A binder for this site on the PepSY domain-containing protein from Thermocrinis has a mixed chemical problem to solve. Aromatic side chains that favor burial lie beside a glutamine that needs hydrogen-bond partners, among several arginines and a glutamate. The binder here is an antibody Fv. All structures and effects on binding are computed, and none has been tested by experiment.

Target sequence: MMSWMLGMLIVGYALASDTCTGVISAEDAIRYARQYVGEVKSVHLSKNRHGECYYRVRGTEGSAVVDARDGKLLRFYRKR

Starting design: VH: EVQLVESGGGLIQPGGSLRLSCAASGLTFRDWAMSWVRQAPGKGLEWVSVLHASGSTYYAGSVKGRFTISRDNSKNTLYLQMNSLRAEDTAVYYCARLGIVRGLDVWGQGTTVTVSS VL: DIQMTQSPSSLSASVGDRVTITCRASQSIGDYLNWYQQKPGKAPKLLIYAASSLQSGVPSRFSGSGSGTDFTLTISSLQPEDFATYYCQQVTLSLTVTFGPGTKVDIK

The predicted pose of the binder on its target:
């Protein structure tokens, strides 16, 4: 009984860990990205294959990828 | 219309302290990186410091450890706390809004700091 | 750290002349390079951003070019109101800034 319940908890935990938790709000991600992207057009929360969550913020002057935990700039793509 | 107005400049002796203010209007102040830039009499522009929207700070080597940039978002005001002032800190101090693409696109009128015995 | 140089340090030219100012970075900065005009007693004014993009309200006689380490500001037909000092400026992804030393333009 204990081993199958532990197996179910591990499977359930793995499925729950596919969501992003403990992240800054989308409003904060937009705010931190404005100095890079200008007027914001879209924001999207994503997870890489290592389980690390990030926001992609697209705006009039480019796109920014920021760490979803602290809003640190990871990558900037300037619009041409 | 975005406006930036510096204040707090004056005459101070070497080793003294002074706090500059920059009142901002016409923008969502907390969303922008803000920078201080100075210009000694007859000289070129020298970047001093930046404060990111996230709260991260960066300083020119000549002022690091002596100057502190900060802001009060409730007052739409940027500050520069200047300690251990030296004669070479004599300059007009400008605040400006900073973005990666547009650079320093909005400037204040400047406030003058004179450090002399 | 990145050093910026400008050439010439000063020049004199006549109204209608084509004026070229150069800026060089000590290492590649892509096109994160801006140009400013400063008149005596006034704050600097942004002219060109991203190496070649003209700021709103700036006359079309101003243009910028270059990428990497070598950049040029051109005034196609110098006007009396263009008497000023011109600065190039690089910006890093950390939003740190370095200015060039400036180029003073005098009208003959």
């Amino acid at each position: 009984m204990m081993s199958w319940m532990l197996g179910m908890l591990i499977v359930g935990y793995a499925l729950a860990s596919d969501t992003c938790t403990g992240v800054i709000s989308a409003e904060d991600a937009i705010r931190y990205a404005r100095q890079y992207v200008g007027e914001v057009k879209s924001v999207h929360l994503s997870k890489n294959r290592h389980g690390e969550c990030y926001y992609r913020v697209r705006g009039t002057e480019g796109s920014a990828v920021v760490d979803a935990r602290d809003g640190k700039l990871l990558r900037f793509y300037r619009k041409r | 219309e975005v406006q930036l107005v510096e204040s707090g400049g004056g005459l101070i002796q070497p080793g003294g302290s002074l706090r500059l203010s920059c009142a901002a209007s016409g923008l969502t102040f907390r969303d922008w990186a803000m920078s201080w830039v100075r210009q000694a009499p007859g000289k070129g522009l020298e970047w001093v410091s930046v404060l990111h929207a996230s709260g991260s700070t960066y300083y020119a080597g000549s002022v690091k450890g002596r100057f502190t940039i900060s802001r009060d978002n409730s007052k739409n005001t940027l500050y520069l706390q200047m300690n251990s002032l030296r004669a070479e800190d004599t300059a007009v101090y400008y605040c400006a809004r900073l973005g990666i693409v547009r650079g320093l696109d909005v400037w204040g009128q400047g406030t003058t700091v004179t450090v002399s015995s | 750290d990145i050093q910026m140089t400008q050439s010439p340090s000063s020049l004199s030219a006549s109204v209608g002349d084509r004026v070229t100012i150069t800026c060089r970075a000590s290492q590649s900065i892509g096109d994160y390079l801006n140009w400013y005009q400063q008149k005596p007693g006034k704050a600097p004014k942004l002219l060109i951003y991203a190496a070649s993009s003209l700021q709103s309200g700036v006359p079309s006689r101003f243009s910028g070019s270059g990428s990497g380490t070598d950049f040029t500001l051109t005034i196609s037909s110098l006007q009396p109101e263009d008497f000023a000092t011109y600065y190039c400026q690089q910006v890093t992804l950390s939003l740190t800034v370095t200015f060039g030393p400036g180029t003073k333009v005098d009208i003959k």

Numbering runs sequentially along each chain, without an antibody numbering scheme. Binder residues are marked VH or VL, and unmarked residues belong to the target.

At the start, CDR-H1 and CDR-H2 meet the helix bearing R31, Y32, R34 and Q35. CDR-H3 and the VL loops cover Y36, F76, E61 and R78. Each step mutates the running best, initially this design.

## Step 1: Charges in CDR-H3

What does VH G99R + VH V101D + VL Y32M do? Predicted affinity falls sharply, and no reliable pose emerges. VH V101 lies against E61, F76 and R78, so aspartate there may bring negative charge too near E61. Methionine also removes the VL Y32 ring from beside F76, and the effects cannot be separated.

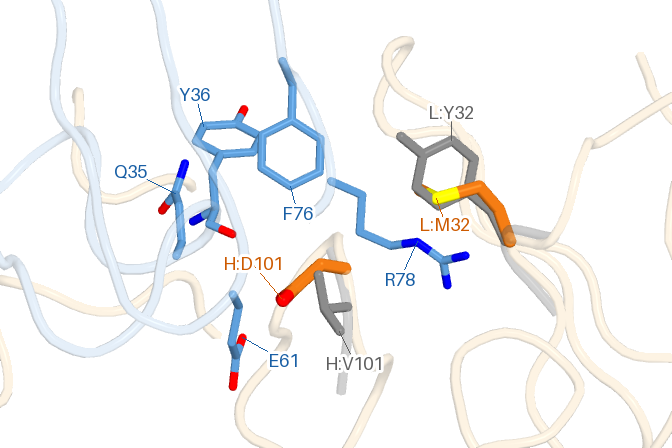
VH V101D and VL Y32M overlaid on the earlier pose near Q35, Y36, E61, F76 and R78, with old side chains gray, new ones orange and target residues blue. These views use one predicted model apiece and draw its polar contacts as dashes; the description keeps to bonds found in a majority of the models.

## Step 2: Resizing nonpolar residues

How does VH L98S + VH V101Y + VL L93V fare? It is expected to be a much weaker binder, with an uncertain placement. Tyrosine may be too bulky for the space at VH V101, while shortening VL L93 could loosen its contact with L73 and F76. VH L98 only grazes Q35 to begin with.

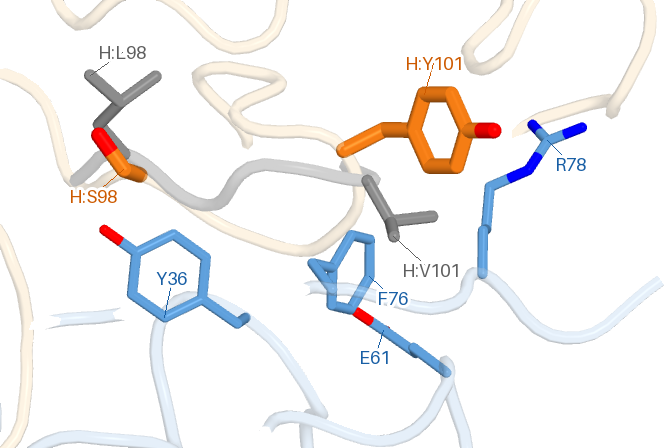
VH V101Y and VH L98S overlaid on the earlier pose near Y36, E61, F76 and R78.

## Step 3: Larger side chains on both chains

Is there room for VH A53L + VL D31Y + VL L95F? The combination is computed to be highly unfavorable and yields no dependable complex. Tyrosine cannot keep the salt bridges from VL D31 to R78 and R80. The other mutations may crowd the helix, where VH A53 meets Y32 and Q35, and VL L95 meets Q35 and Y36.

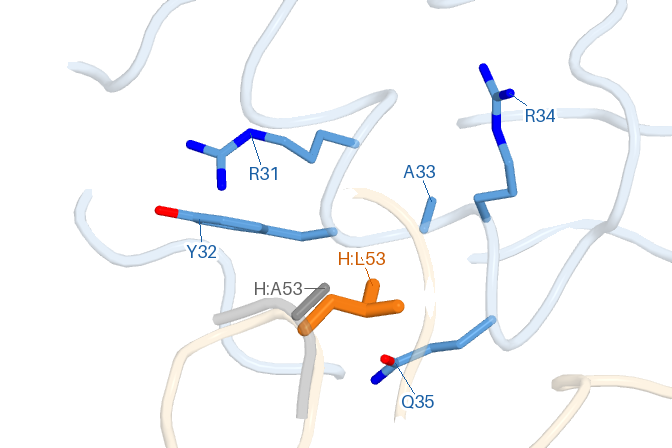
VH A53L overlaid on the earlier pose beside R31, Y32, A33, R34 and Q35.

## Step 4: An isomer in CDR-H3

Does VH I100L matter? Predicted affinity rises greatly, and this becomes the running best. Both isomers touch Y36 and F76 and form a backbone-to-backbone hydrogen bond with Q35. Elsewhere, the backbones of VH R30 and VH A53 gain hydrogen bonds to R31, while that of VL L93 loses one to Y36. Leucine branches farther from the backbone, which may let the loop settle better against the rings.

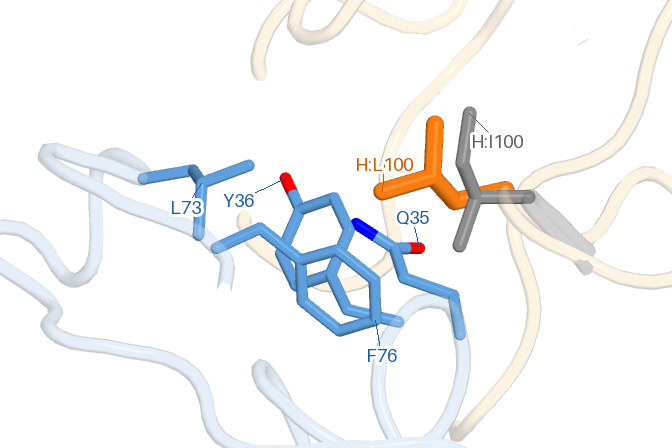
VH I100L with Q35, Y36, L73 and F76.

## Step 5: Histidines facing the helix

What follows from VH A33H + VH H52S + VH S54H? The mutations are predicted to destabilize the complex severely, leaving its geometry unresolved. VH A33 sits against Q35 and hydrogen-bonds to it through the backbone, so a ring may not fit. VH S54H also adds bulk beside Y32, while VH H52S removes a ring that only brushes Q35 and Y36.

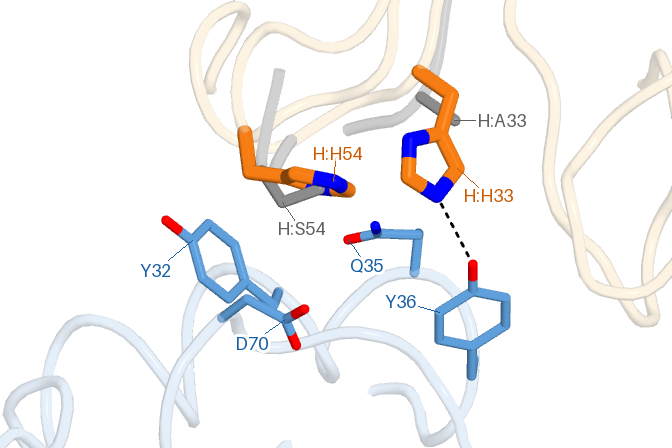
VH S54H and VH A33H with Y32, Q35, Y36 and D70.

## Step 6: Changes in CDR-H1 and CDR-H3

What happens with VH F29I + VH D31G + VH L100F? This is expected to be a stronger binder and becomes the running best. Phenylalanine keeps the leucine's contacts with Q35, Y36 and F76, and VH H52 gains a hydrogen bond to Q35. Glycine gives up the salt bridge to R34, and VH position 29 has no consistent target contact before or after. The contacts do not reveal which mutation helps.

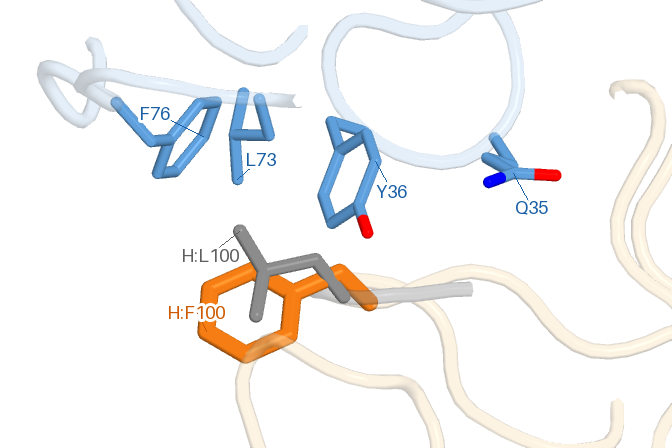
VH L100F with Q35, Y36, L73 and F76.

## Step 7: Nonpolar replacements

How does the complex respond to VH R30I + VH W32F + VH L98V? Predicted affinity drops steeply, and the model cannot place the binder with confidence. Although VH R30 lies near the like-charged R31, in the running best it also forms a salt bridge with D28, which isoleucine cannot do. Shrinking VH W32 may additionally reduce coverage of R34 and Q35.

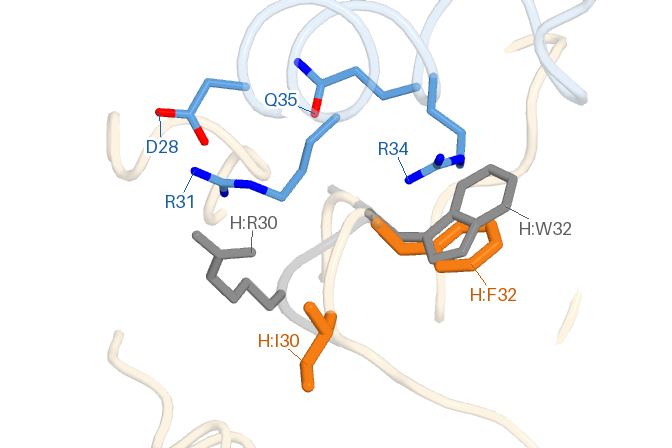
VH R30I and VH W32F overlaid on the earlier pose near D28, R31, R34 and Q35.

## Step 8: Aromatics and an acid

Does VH R30Y + VH S54D + VL Y32F suit the site? It is computed to be very unfavorable, with no trustworthy pose. The bridge from VH R30 to D28 is again impossible, and aspartate puts charge where VH S54 touches Y32. VL Y32, which loses its hydroxyl, has only faint contact with F76 and R78 beforehand.

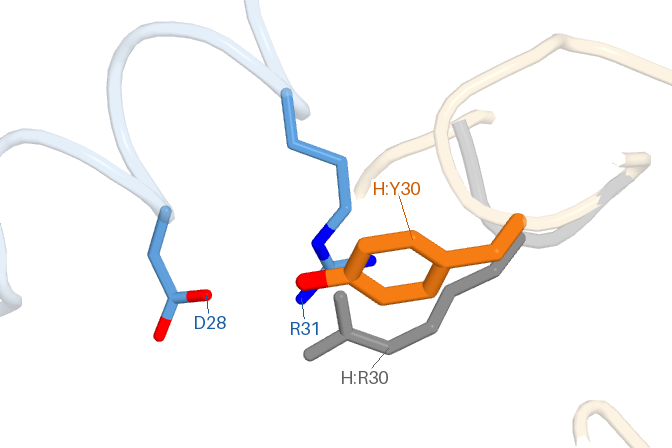
VH R30Y overlaid on the earlier pose near D28 and R31.

## Step 9: Either side of Q35

What about VH R30N + VH A33L + VL L95F? A far weaker binder is expected, and its orientation is unclear. VH A33 and VL L95 both touch Q35, so enlarging them together may squeeze it. Asparagine also lacks the reach and charge of VH R30.

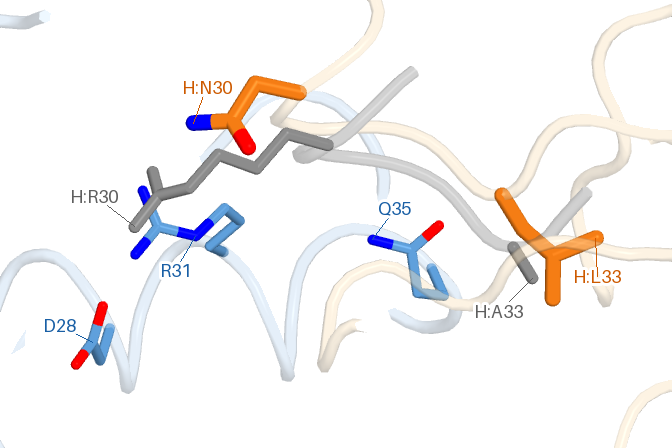
VH R30N and VH A33L with D28, R31 and Q35.

## Step 10: Rings in CDR-H1

Can the helix accommodate VH G31H + VH A33Y + VL L95I? The set is predicted to destabilize the complex greatly, and no convincing arrangement is found. Tyrosine at VH position 33 plausibly crowds Q35. Histidine also adds bulk near R31 and R34, and isoleucine reshapes the VL contact with Q35 and Y36, so the cause remains open.

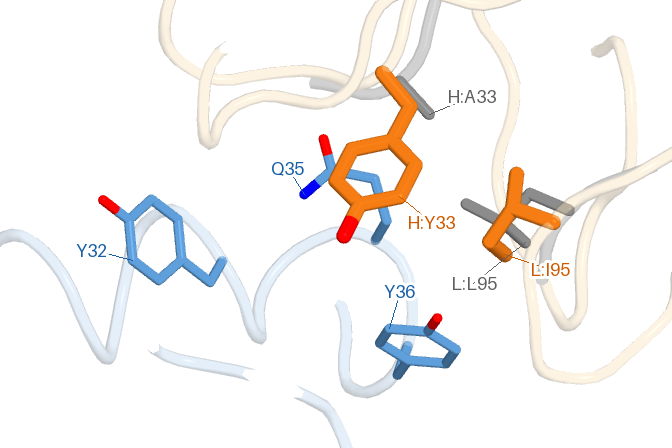
VH A33Y and VL L95I with Y32, Q35 and Y36.

## Step 11: The two CDR3 loops

What is the effect of VH F100L + VH R102S + VL L95I? Predicted affinity falls a long way, without a well-defined pose. Leucine has already served well at VH position 100, so suspicion rests on the other mutations. Serine removes the salt bridge from VH R102 to E61, and isoleucine may fit Q35 and Y36 less well.

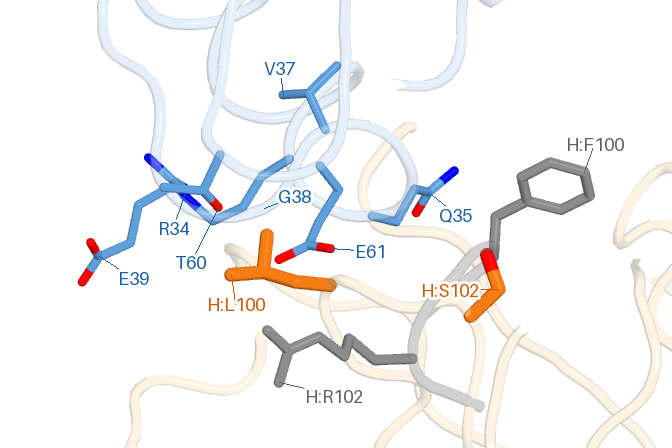
VH F100L and VH R102S overlaid on the earlier pose near R34, Q35, G38 and E61.

## Step 12: Replacing two glycines

How does VH G31D + VH G99R + VH F100L compare? It is predicted to stabilize the complex and becomes the running best, retaining VH F29I. Aspartate restores the salt bridge to R34, and leucine keeps the contacts with Q35, Y36 and F76. Where glycine only skimmed Q35, VH R99 now joins VH R102 in pairing with E61.

The added charge pairs plausibly outweigh the hydrogen bonds lost from VH H52 to Q35 and from VL L93 to Y36. VH G99R also appeared in step 1, which suggests that its companions or the surrounding sequence caused that loss.

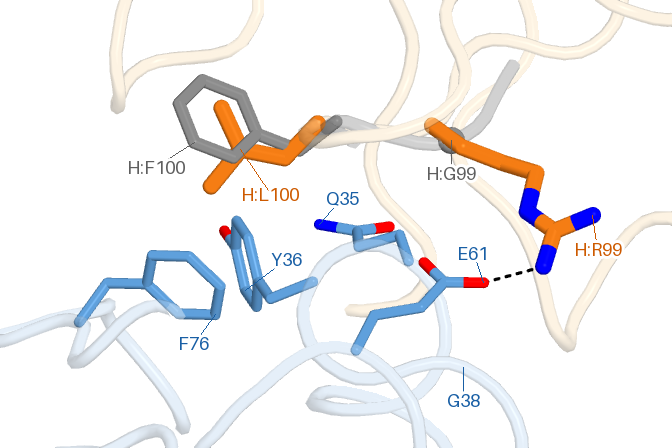
VH F100L and VH G99R with Q35, Y36, G38, E61 and F76.

## Step 13: Proline in CDR-H3

What does VH R99P do alone? Predicted affinity falls. The salt bridge to E61 gives way to a glancing contact with Q35, and VH R30 loses its backbone hydrogen bond to R31. This supports a role for the arginine, although proline may also distort the loop.

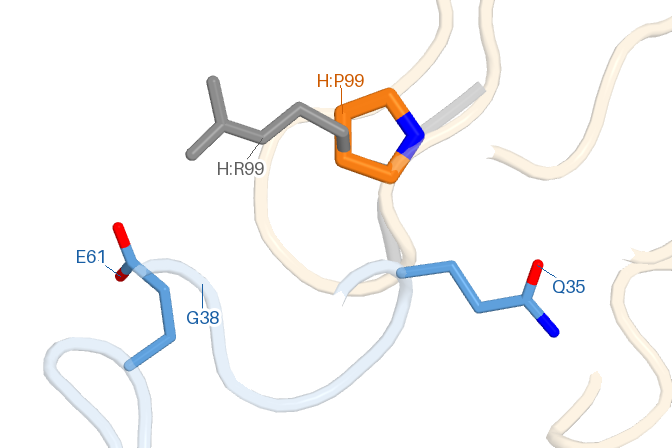
VH R99P with Q35, G38 and E61.

## Step 14: Polar and branched residues

How does VH A53S + VH S54I + VH R99N turn out? The trio is computed to be strongly unfavorable. Serine adds hydrogen bonds to Q35 and the R31 backbone, and isoleucine reaches beyond Y32 to G71 and K72. Asparagine trades the E61 salt bridge for hydrogen bonds to the R34 and Q35 backbone, while VH W32 loses contact with Q35. The new contacts apparently do not repay those lost.

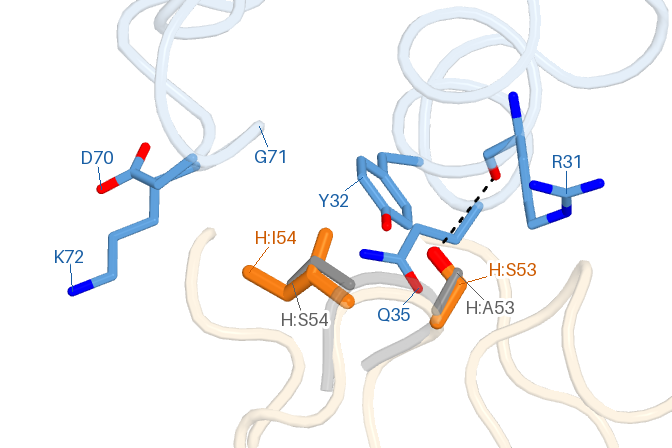
VH A53S and VH S54I with R31, Y32, Q35, D70, G71 and K72.

## Step 15: A ring in CDR-H2

What comes of VH S54F alone? It is expected to be a weaker binder. Phenylalanine keeps the Y32 contact and extends to G71 and K72. VH D31 gains a salt bridge to R31, but the backbones of VH R30 and VH A53 lose their hydrogen bonds to that residue. The extra bulk may shift these loops on the helix.

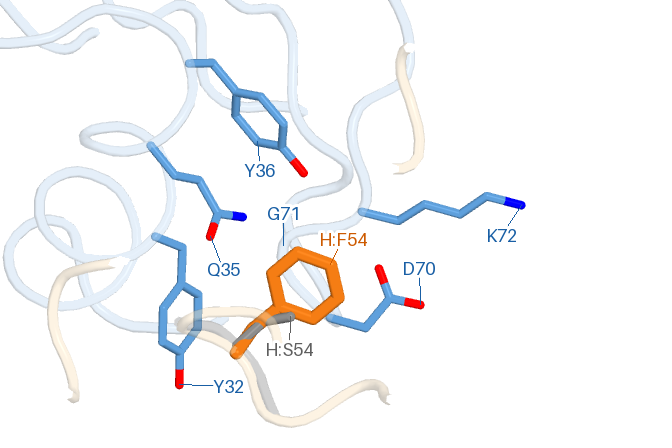
VH S54F with Y32, Q35, Y36, D70, G71 and K72.

## Step 16: Relocating an acid

Where does VH D31Y + VH A33Q + VL A50E lead? Predicted affinity falls markedly. Glutamate gains a salt bridge to R78, but tyrosine forfeits the one to R34. Glutamine still touches Q35, yet the backbone hydrogen bonds to it from VH positions 33 and 53 disappear, as does the VH W32 contact. Disruption around Q35 is a likely contributor.

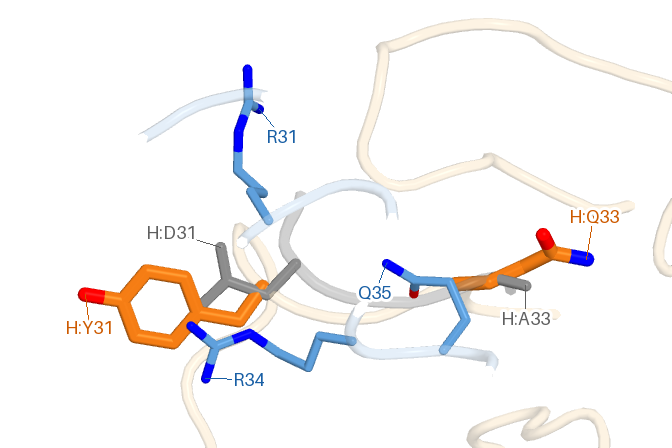
VH D31Y and VH A33Q with R31, R34 and Q35.

## Step 17: Branching and an amide

What results from VH S54T + VH L100I + VL A50Q? The mutations are predicted to destabilize the complex. Threonine and isoleucine keep their predecessors' contacts, and glutamine adds a hydrogen bond to R78. However, the backbone hydrogen bonds to R31 gained in step 4 vanish. That fits a preference for leucine over isoleucine at VH position 100, though threonine may contribute.

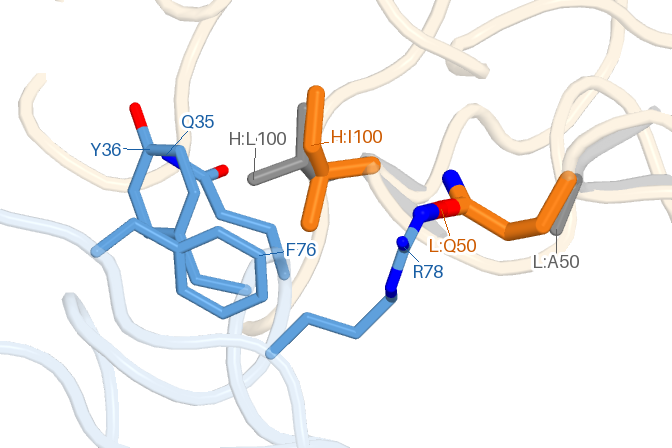
VH L100I and VL A50Q with Q35, Y36, F76 and R78.

## What this target wants

The best design overall comes from step 12 and carries VH F29I + VH G99R + VH I100L. It has a confidently modeled interface and is expected to be a much stronger binder than the start.

Final design: VH: EVQLVESGGGLIQPGGSLRLSCAASGLTIRDWAMSWVRQAPGKGLEWVSVLHASGSTYYAGSVKGRFTISRDNSKNTLYLQMNSLRAEDTAVYYCARLRLVRGLDVWGQGTTVTVSS VL: DIQMTQSPSSLSASVGDRVTITCRASQSIGDYLNWYQQKPGKAPKLLIYAASSLQSGVPSRFSGSGSGTDFTLTISSLQPEDFATYYCQQVTLSLTVTFGPGTKVDIK

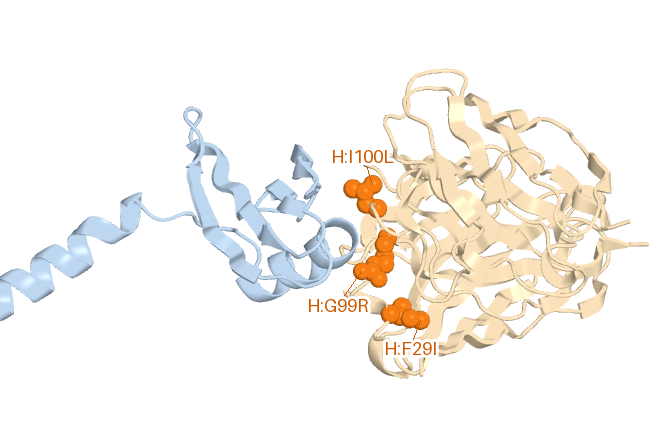
The whole final complex, with the target pale blue, the binder pale orange and side chains that differ from the start as orange spheres.

The predictions favor a close fit around Q35, with backbone hydrogen bonds from VH A33, VH A53 and VH L100. Against Y36 and F76, leucine at VH position 100 is preferred to isoleucine, and phenylalanine appears tolerated. VH W32, VH V101 and VL L95 supply further nonpolar contact.

Around this center, the favored design pairs charges: VH R99 and VH R102 with E61, VH D31 with R34, and VL D31 with R78 and R80. It also keeps VH R30, whose backbone bonds to R31.

The predictions argue against proline at VH position 99 and phenylalanine at VH position 54. Enlarging VH A33 or VH A53, or replacing VH R30, VH V101 or VL L95, also looks risky, though these were only tried in combinations. Extra contacts at the edge are not favored when they cost hydrogen bonds to R31 and Q35.